Designing an antibody against a Blastocystis ferredoxin domain

The target is a 2Fe-2S ferredoxin-type domain-containing protein from Blastocystis: MQRFVARSLSVLPVRSFSVSFKVKYTDSKGNVKNYDVTAPEESTLLDAIKSAAIPIQNRCGGNCTCGTCAVLMSPALSDQTLMTAKESGLLRRRGKGKGYHLACQSIVTSFMEDETIEINYCRKCAVS

The starting antibody Fv, numbered sequentially along each chain: VH: EVQLVQSGPELKKPGASVKVSCKASGYNIAVDGTNWVRQAPGQGLEWMGWIYALEDEITYADDFKGRFVFSLDTSVSTAYLQISSLKAEDTAVYYCERDNKYGNWGQGTLVTVSS VL: DIQVTQSPSSLSASVGDRVTITCITSTDELSFVNWYQQKPGKVPKLLISGNSNLVPGVPSRFSGSGSGTDFTLTISSLQPEDVATYYCLQLSDLLDTFGQGTKVEIK

Co-folded model of the target and the binder:
Amino acid sequence: MQRFVARSLSVLPVRSFSVSFKVKYTDSKGNVKNYDVTAPEESTLLDAIKSAAIPIQNRCGGNCTCGTCAVLMSPALSDQTLMTAKESGLLRRRGKGKGYHLACQSIVTSFMEDETIEINYCRKCAVS
Amino acid sequence: EVQLVQSGPELKKPGASVKVSCKASGYNIAVDGTNWVRQAPGQGLEWMGWIYALEDEITYADDFKGRFVFSLDTSVSTAYLQISSLKAEDTAVYYCERDNKYGNWGQGTLVTVSS
Amino acid sequence: DIQVTQSPSSLSASVGDRVTITCITSTDELSFVNWYQQKPGKVPKLLISGNSNLVPGVPSRFSGSGSGTDFTLTISSLQPEDVATYYCLQLSDLLDTFGQGTKVEIK
């Protein structure tokens, strides 16, 4: 008979629900591609986007060092997304204003459900 | 397990061409970029440039603009370095590297150019 | 053009010594460095990414520090297996540049 209570569930991951959101990707030639992304809550936004085979810049590999993984969120989503001082500083130095977040520092949350997150890639364009 | 497996050593005469292959497994070569790095005998590492296939984004370091061409065939998960009009000073080991933050390197390909 | 200068170009130290290698990069507000180890006849190995992040499986005696244009790789207690050439790589958005390397030997 089952003698475990909530503790047996702690051996398995506390499973958060999956979140589905959209990514609007503008490539270096100005072409727009739209992606549907489904990812577990609590995963990093960077990992979620990469798992969908979207070529987001992440020069430092998600260590909050380079600031190349910047994404644009709606005002509503941005207001619900925490930002550290280090992240804010990198975004400012990259000339990114309101609504921008680093994907490596952002967690997939239920607030992202049906949201559209924008990526504007340009490796050859002026940075600021 | 991530692996990059390069083609075998090449012996060439000046003026010939060579194409070095780098087959990737364990990751999506179209999403993570591929760097090329040269090391001449007894010398240090030189970053030659990189290629992202999905964006058709290629960057060459200044010393490698011209005779050096990067390409990618995502259908076989393989990156290529082609060197045309080979010169003696092109003698080196050529490495491919998965986007340099991951620490995944090919084993290197020795290209020897001699008369 | 980006320039990266490592110092010293070579050094010799005893087992157990603290070893420090420096990397001076071109001015670039948004650049950072990686550190690599290359033993003779071997492929390079990533030790430190993003200035200071120790790669899993690399011994904890290796550390990286610095910001801006001044970066340091430290080996807190040199071991015989640390005989190698060490390279910094400056990374920017478009161009990466290796330093000239630092050869480390045991006395």

All structures here are computed, and the effect of each edit is inferred from predictions rather than measured.

The first mutant combines VH Ile58→Leu with VL Asp96→Leu, and the prediction is that binding is sharply down. VH Ile58 has no stable contact to lose, but VL Asp96, in CDR-L3, forms a salt bridge with target Arg59. Leucine cannot balance that charge, a plausible reason why the mutant has no reliable placement on the target.

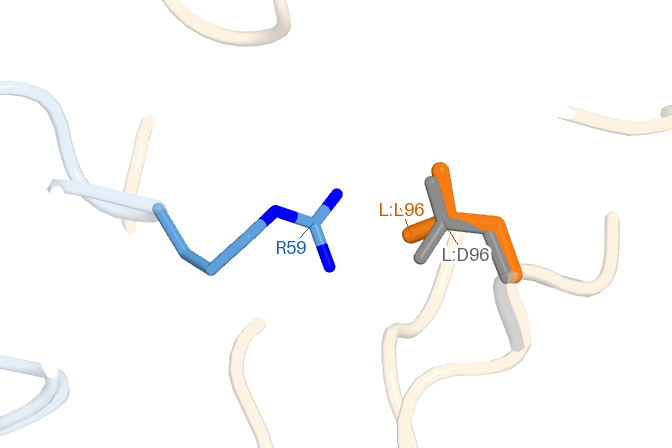
VL Asp96→Leu near target Arg59, overlaid on the earlier pose, with the old side chain gray, the new one orange and the target blue. Each close-up shows one of several predicted models, with close polar atoms joined by dashes; the text counts only contacts that most of the models share.

With VL Gly50→Asn and Asn51→Gly, the binder's predicted hold loosens greatly. Both original CDR-L2 residues only graze target Thr65, and after the swap the binding mode is uncertain. Such light contacts explain little, though position 50 may lack room for a side chain.

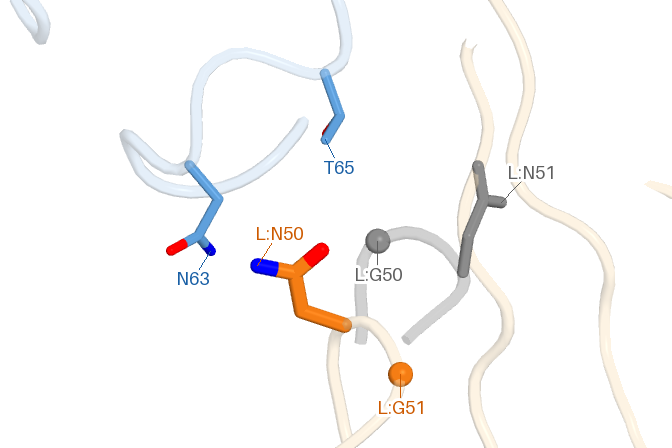
VL Gly50→Asn and Asn51→Gly with target Asn63 and Thr65.

VL Gly50→Leu with VL Asp96→Gly is predicted to be strongly affinity-reducing. This pair adds bulk beside target Thr65 and removes the partner of target Arg59. Either could explain why no dependable complex emerges.

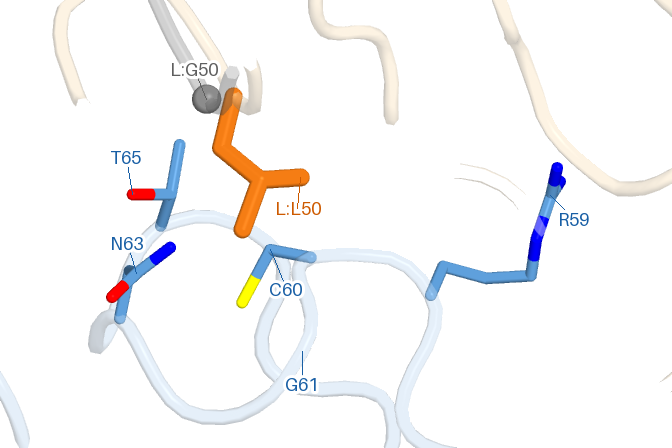
VL Gly50→Leu, overlaid on the earlier pose, with target Arg59, Cys60, Gly61, Asn63 and Thr65.

For VL Leu30→Phe, the computed call is that binding is about flat. In CDR-L1, leucine rests against target Arg93 and Arg94. Phenylalanine keeps both contacts and reaches target Leu90, so the site seems to accept a larger nonpolar group without rewarding it. The baseline keeps leucine.

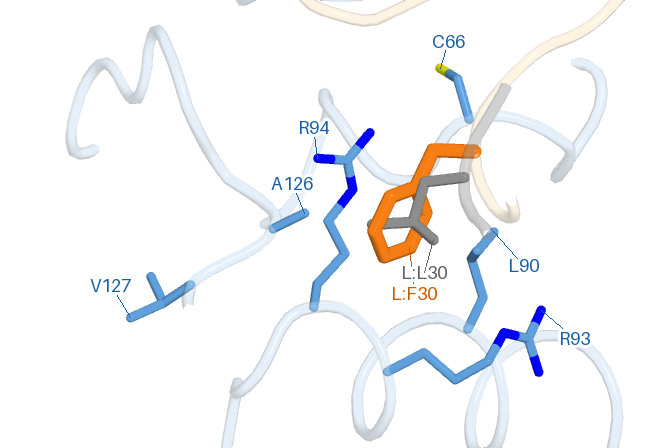
VL Leu30→Phe with target Leu90, Arg93 and Arg94.

Given VH Glu55→Gln and VL Asp93→Tyr, the modelled hold becomes much weaker. VH Glu55, in CDR-H2, hydrogen-bonds to target Tyr25 and the Ser28 backbone, but sits near the like charge of target Asp27. Glutamine should ease that repulsion, while tyrosine gives up the salt bridge from VL Asp93 to target Arg94. The lost bridge is a reasonable suspect, but the mutant's placement is too uncertain to tell.

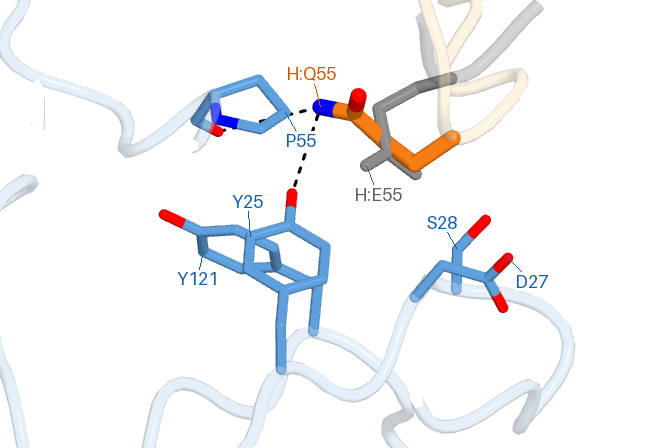
VH Glu55→Gln with target Tyr25, Asp27, Ser28, Pro55 and Tyr121.

VH Val31→Phe with VH Tyr52→Met is expected to reduce affinity severely. Val31, in CDR-H1, lies against target Ala53, and Tyr52, in CDR-H2, brushes target Tyr121. No trustworthy pose results. Phenylalanine may crowd its site, or the tyrosine ring may be needed to support its loop.

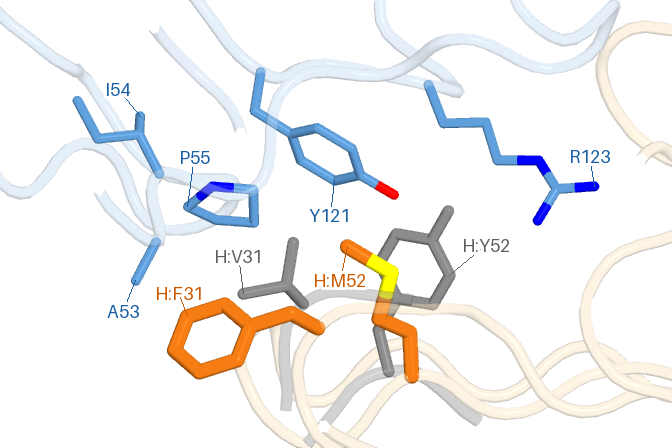
VH Val31→Phe and Tyr52→Met with target Ala53, Ile54, Pro55, Tyr121 and Arg123.

For VH Gly33→Leu, the prediction is that binding is up. The CDR-H1 glycine has no lasting contact, whereas leucine just reaches target Arg59, and VL Asp93 gains a contact with target Arg123. So light a touch suggests an indirect benefit, perhaps a steadier loop. This mutant becomes the baseline.

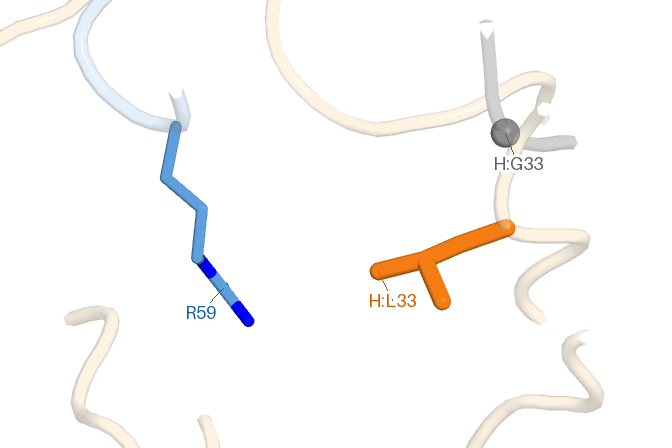
VH Gly33→Leu with target Arg59.

With VH Leu33→Ser, the predicted hold stays about the same. The touch on target Arg59 disappears, as does the contact between VL Asp93 and target Arg123, so neither seems to explain the previous gain. What may matter is simply having a residue less flexible than glycine. Leu33 stays in the baseline.

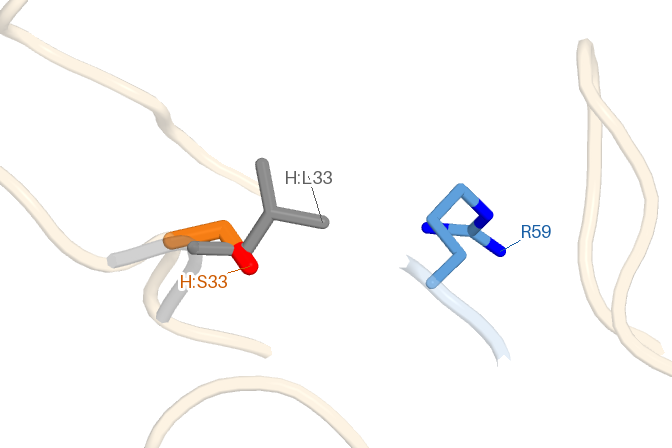
VH Leu33→Ser with target Arg59.

VH Asp56→Ser with VL Leu94→Lys is computed to be strongly affinity-reducing. Asp56 pairs with target Lys29, and Leu94 lies against target Arg123 and Lys124. Neither replacement keeps a stable contact, and VH Trp50, VH Glu57 and VL Asp93 also lose target Arg123. Lysine is probably unwelcome among these positive residues, although the lost salt bridge may contribute.

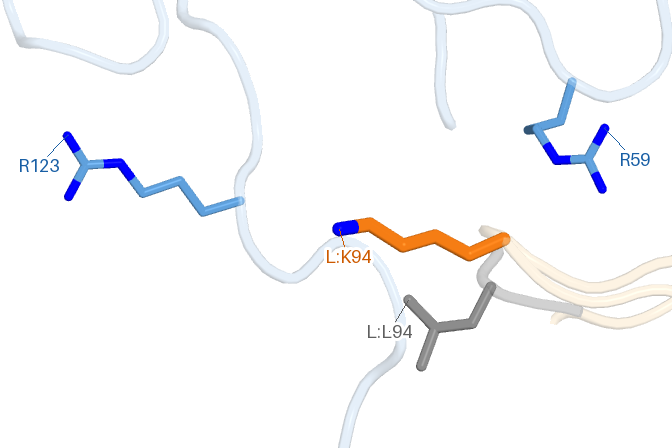
VL Leu94→Lys with target Arg59 and Arg123, the old binder overlaid on the new pose.

For VH Glu55→Leu with VL Asn51→Asp, the modelled call is that binding is far up. VH position 55 leaves its polar contacts and the repulsive target Asp27, and now nestles against target Pro55, Ile56 and Gln57. VH Val31 gains a backbone hydrogen bond to target Lys50, VH Leu54 meets the same lysine, and VH Tyr52 hydrogen-bonds to target Asn58. These gains come at the cost of contacts with target Lys29, Tyr121 and Arg123.

VL Asp51 only grazes target Thr65, as asparagine did. The contacts therefore point toward the leucine, but the edits are not separated, and both enter the baseline.

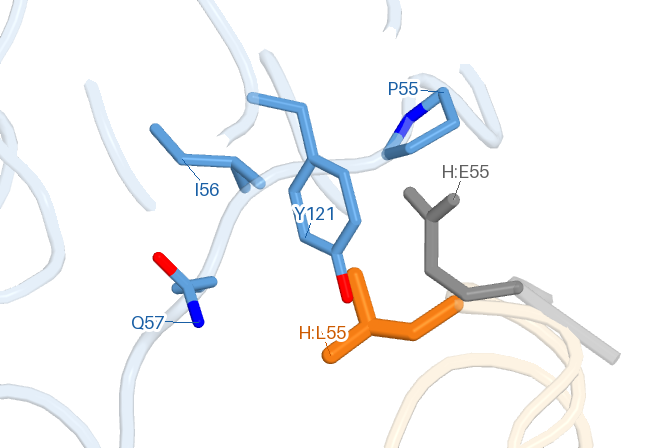
VH Glu55→Leu with target Pro55, Ile56, Gln57 and Tyr121, the old binder overlaid on the new pose.

With VL Asp96→Phe alone, the expected hold loosens greatly. The salt bridge to target Arg59 vanishes, and the ring finds no stable contact. VH Leu55 also loses target Ile56, and VH Glu57 loses target Tyr121 and Arg123. This edit isolates position 96 and suggests that its charge pair helps seat both chains.

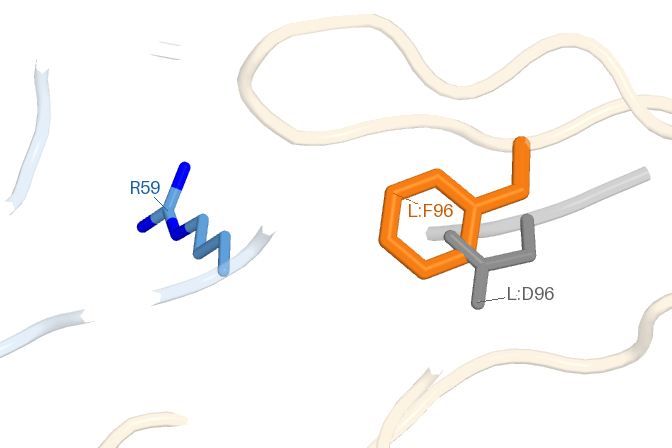
VL Asp96→Phe with target Arg59.

VL Asp51→Tyr with VL Ser92→Gln is predicted to lower affinity sharply. Tyrosine makes fuller contact with target Thr65, and position 92 keeps its backbone hydrogen bond to target Arg59. The losses are on the other chain, where VH Leu55, Glu57 and Asp99 part from target Ile56, Tyr121 and Lys50, respectively. The larger VL side chains may nudge VH out of place.

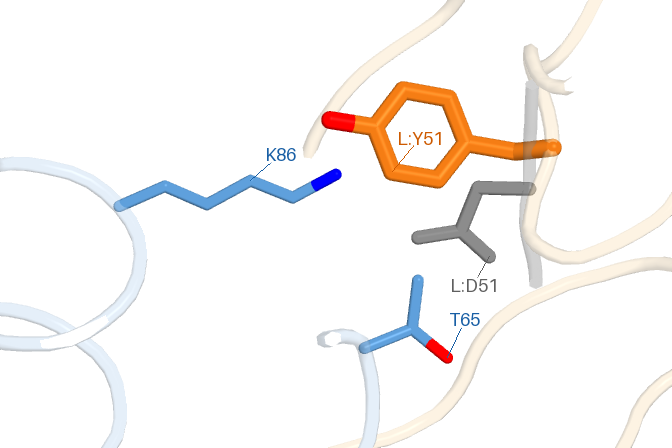
VL Asp51→Tyr with target Thr65 and Lys86.

For VH Leu55→Glu with VL Asn53→Thr, the prediction is that binding is down. Threonine turns a packing contact with target Asn63 into a hydrogen bond. Glutamate returns to target Tyr25, Ser28 and the like-charged Asp27, and the pose shifts. Older contacts reappear, but VH Val31 and Asp32 lose their bonds to target Lys50, and VH Tyr52 loses target Asn58. Since VL Asp51 is still present, this supports a role for VH Leu55, though the threonine clouds the comparison.

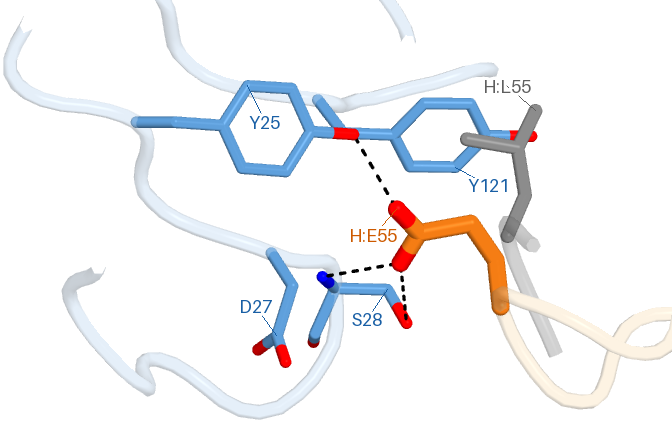
VH Leu55→Glu with target Tyr25, Asp27, Ser28 and Tyr121, the old binder overlaid on the new pose.

Given VH Tyr52→Asp and VL Glu29→Gln, the computed hold loosens. VL position 29 bonds to target Arg93 through its backbone, and glutamine preserves that bond. The short aspartate loses tyrosine's hydrogen bond to target Asn58, and VH Val31 loses its bond to target Lys50. The VH edit looks the likelier cause, though removing an acid near arginine could also matter.

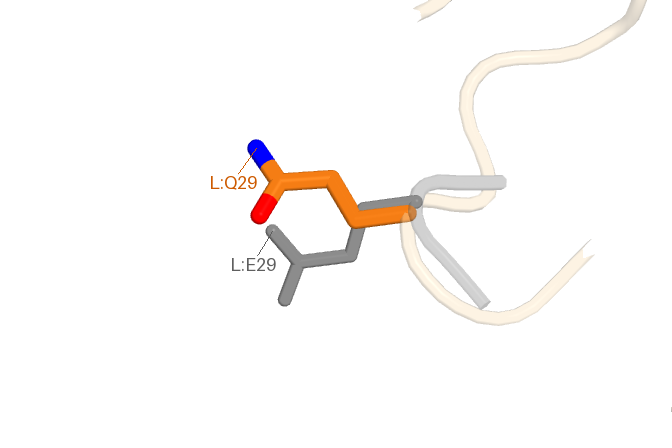
VL Glu29→Gln, with no target residue close enough to be drawn.

VL Leu30→Pro with VL Asp96→Asn is modelled as affinity-reducing. Proline keeps target Arg93 but loses Arg94. Asparagine resembles aspartate in shape but lacks its charge, and it fails to hold target Arg59, which VH Trp50 now contacts. VH Leu55 and Glu57 suffer the same losses as with VL Phe96, again suggesting that the charge matters.

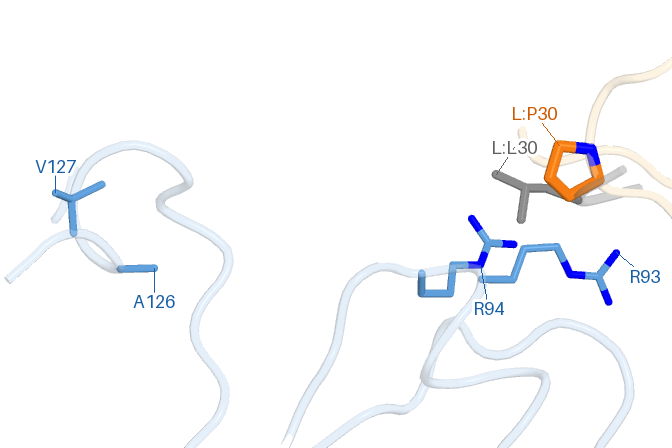
VL Leu30→Pro with target Arg93, Arg94, Ala126 and Val127.

For VL Ser49→Asn, the predicted call is that binding is down. Both side chains at this framework position hydrogen-bond to target Asn63. However, VH Val31 and Leu54 lose target Lys50 and VH Tyr52 loses target Asn58, settling into other contacts. Perhaps the longer asparagine keeps its bond only by displacing the binder.

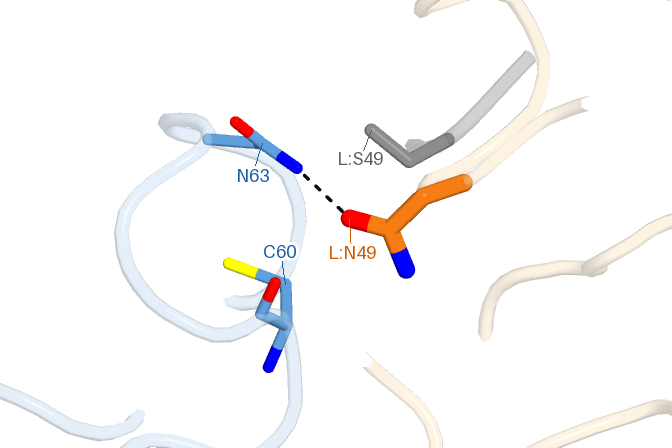
VL Ser49→Asn with target Cys60 and Asn63.

The best design overall carries VH Gly33→Leu, VH Glu55→Leu and VL Asn51→Asp. It has a confidently modelled interface and is predicted to bind far better than the start: VH: EVQLVQSGPELKKPGASVKVSCKASGYNIAVDLTNWVRQAPGQGLEWMGWIYALLDEITYADDFKGRFVFSLDTSVSTAYLQISSLKAEDTAVYYCERDNKYGNWGQGTLVTVSS VL: DIQVTQSPSSLSASVGDRVTITCITSTDELSFVNWYQQKPGKVPKLLISGDSNLVPGVPSRFSGSGSGTDFTLTISSLQPEDVATYYCLQLSDLLDTFGQGTKVEIK

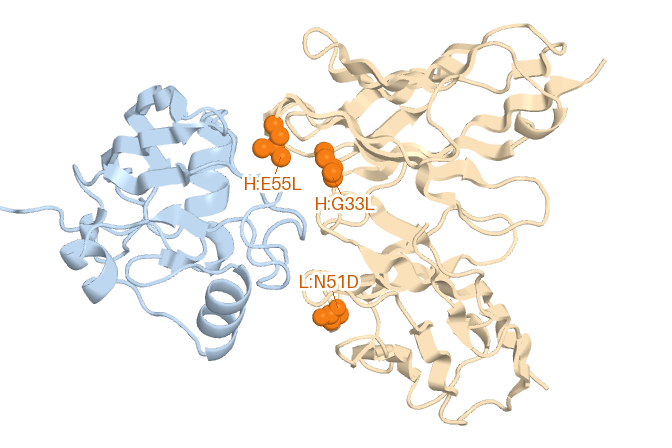
The final complex, with the target pale blue, the binder pale orange and the side chains that differ from the start as orange spheres.

The predictions favor acidic partners for this target's basic residues. The clearest case is VL Asp96 with target Arg59. VL Asp93 pairs with target Arg94, VH Asp32 and Asp99 with target Lys50, and VH Glu57 with target Arg123.

They also favor nonpolar side chains between these charge pairs: leucine at VH 55 against target Pro55 to Gln57, leucine or phenylalanine at VL 30 against target Arg93 and Arg94, and leucine at VL 94 beside target Arg123 and Lys124. VH 52 does best as tyrosine, reaching target Asn58, and VH 33 prefers leucine or serine to glycine.

The models argue against removing the charge at VL 96 or enlarging VL Ser49. On the weaker evidence of paired edits, they also discourage an acid at VH 55, a positive charge at VL 94 and added bulk at VL 50, 51 or 92.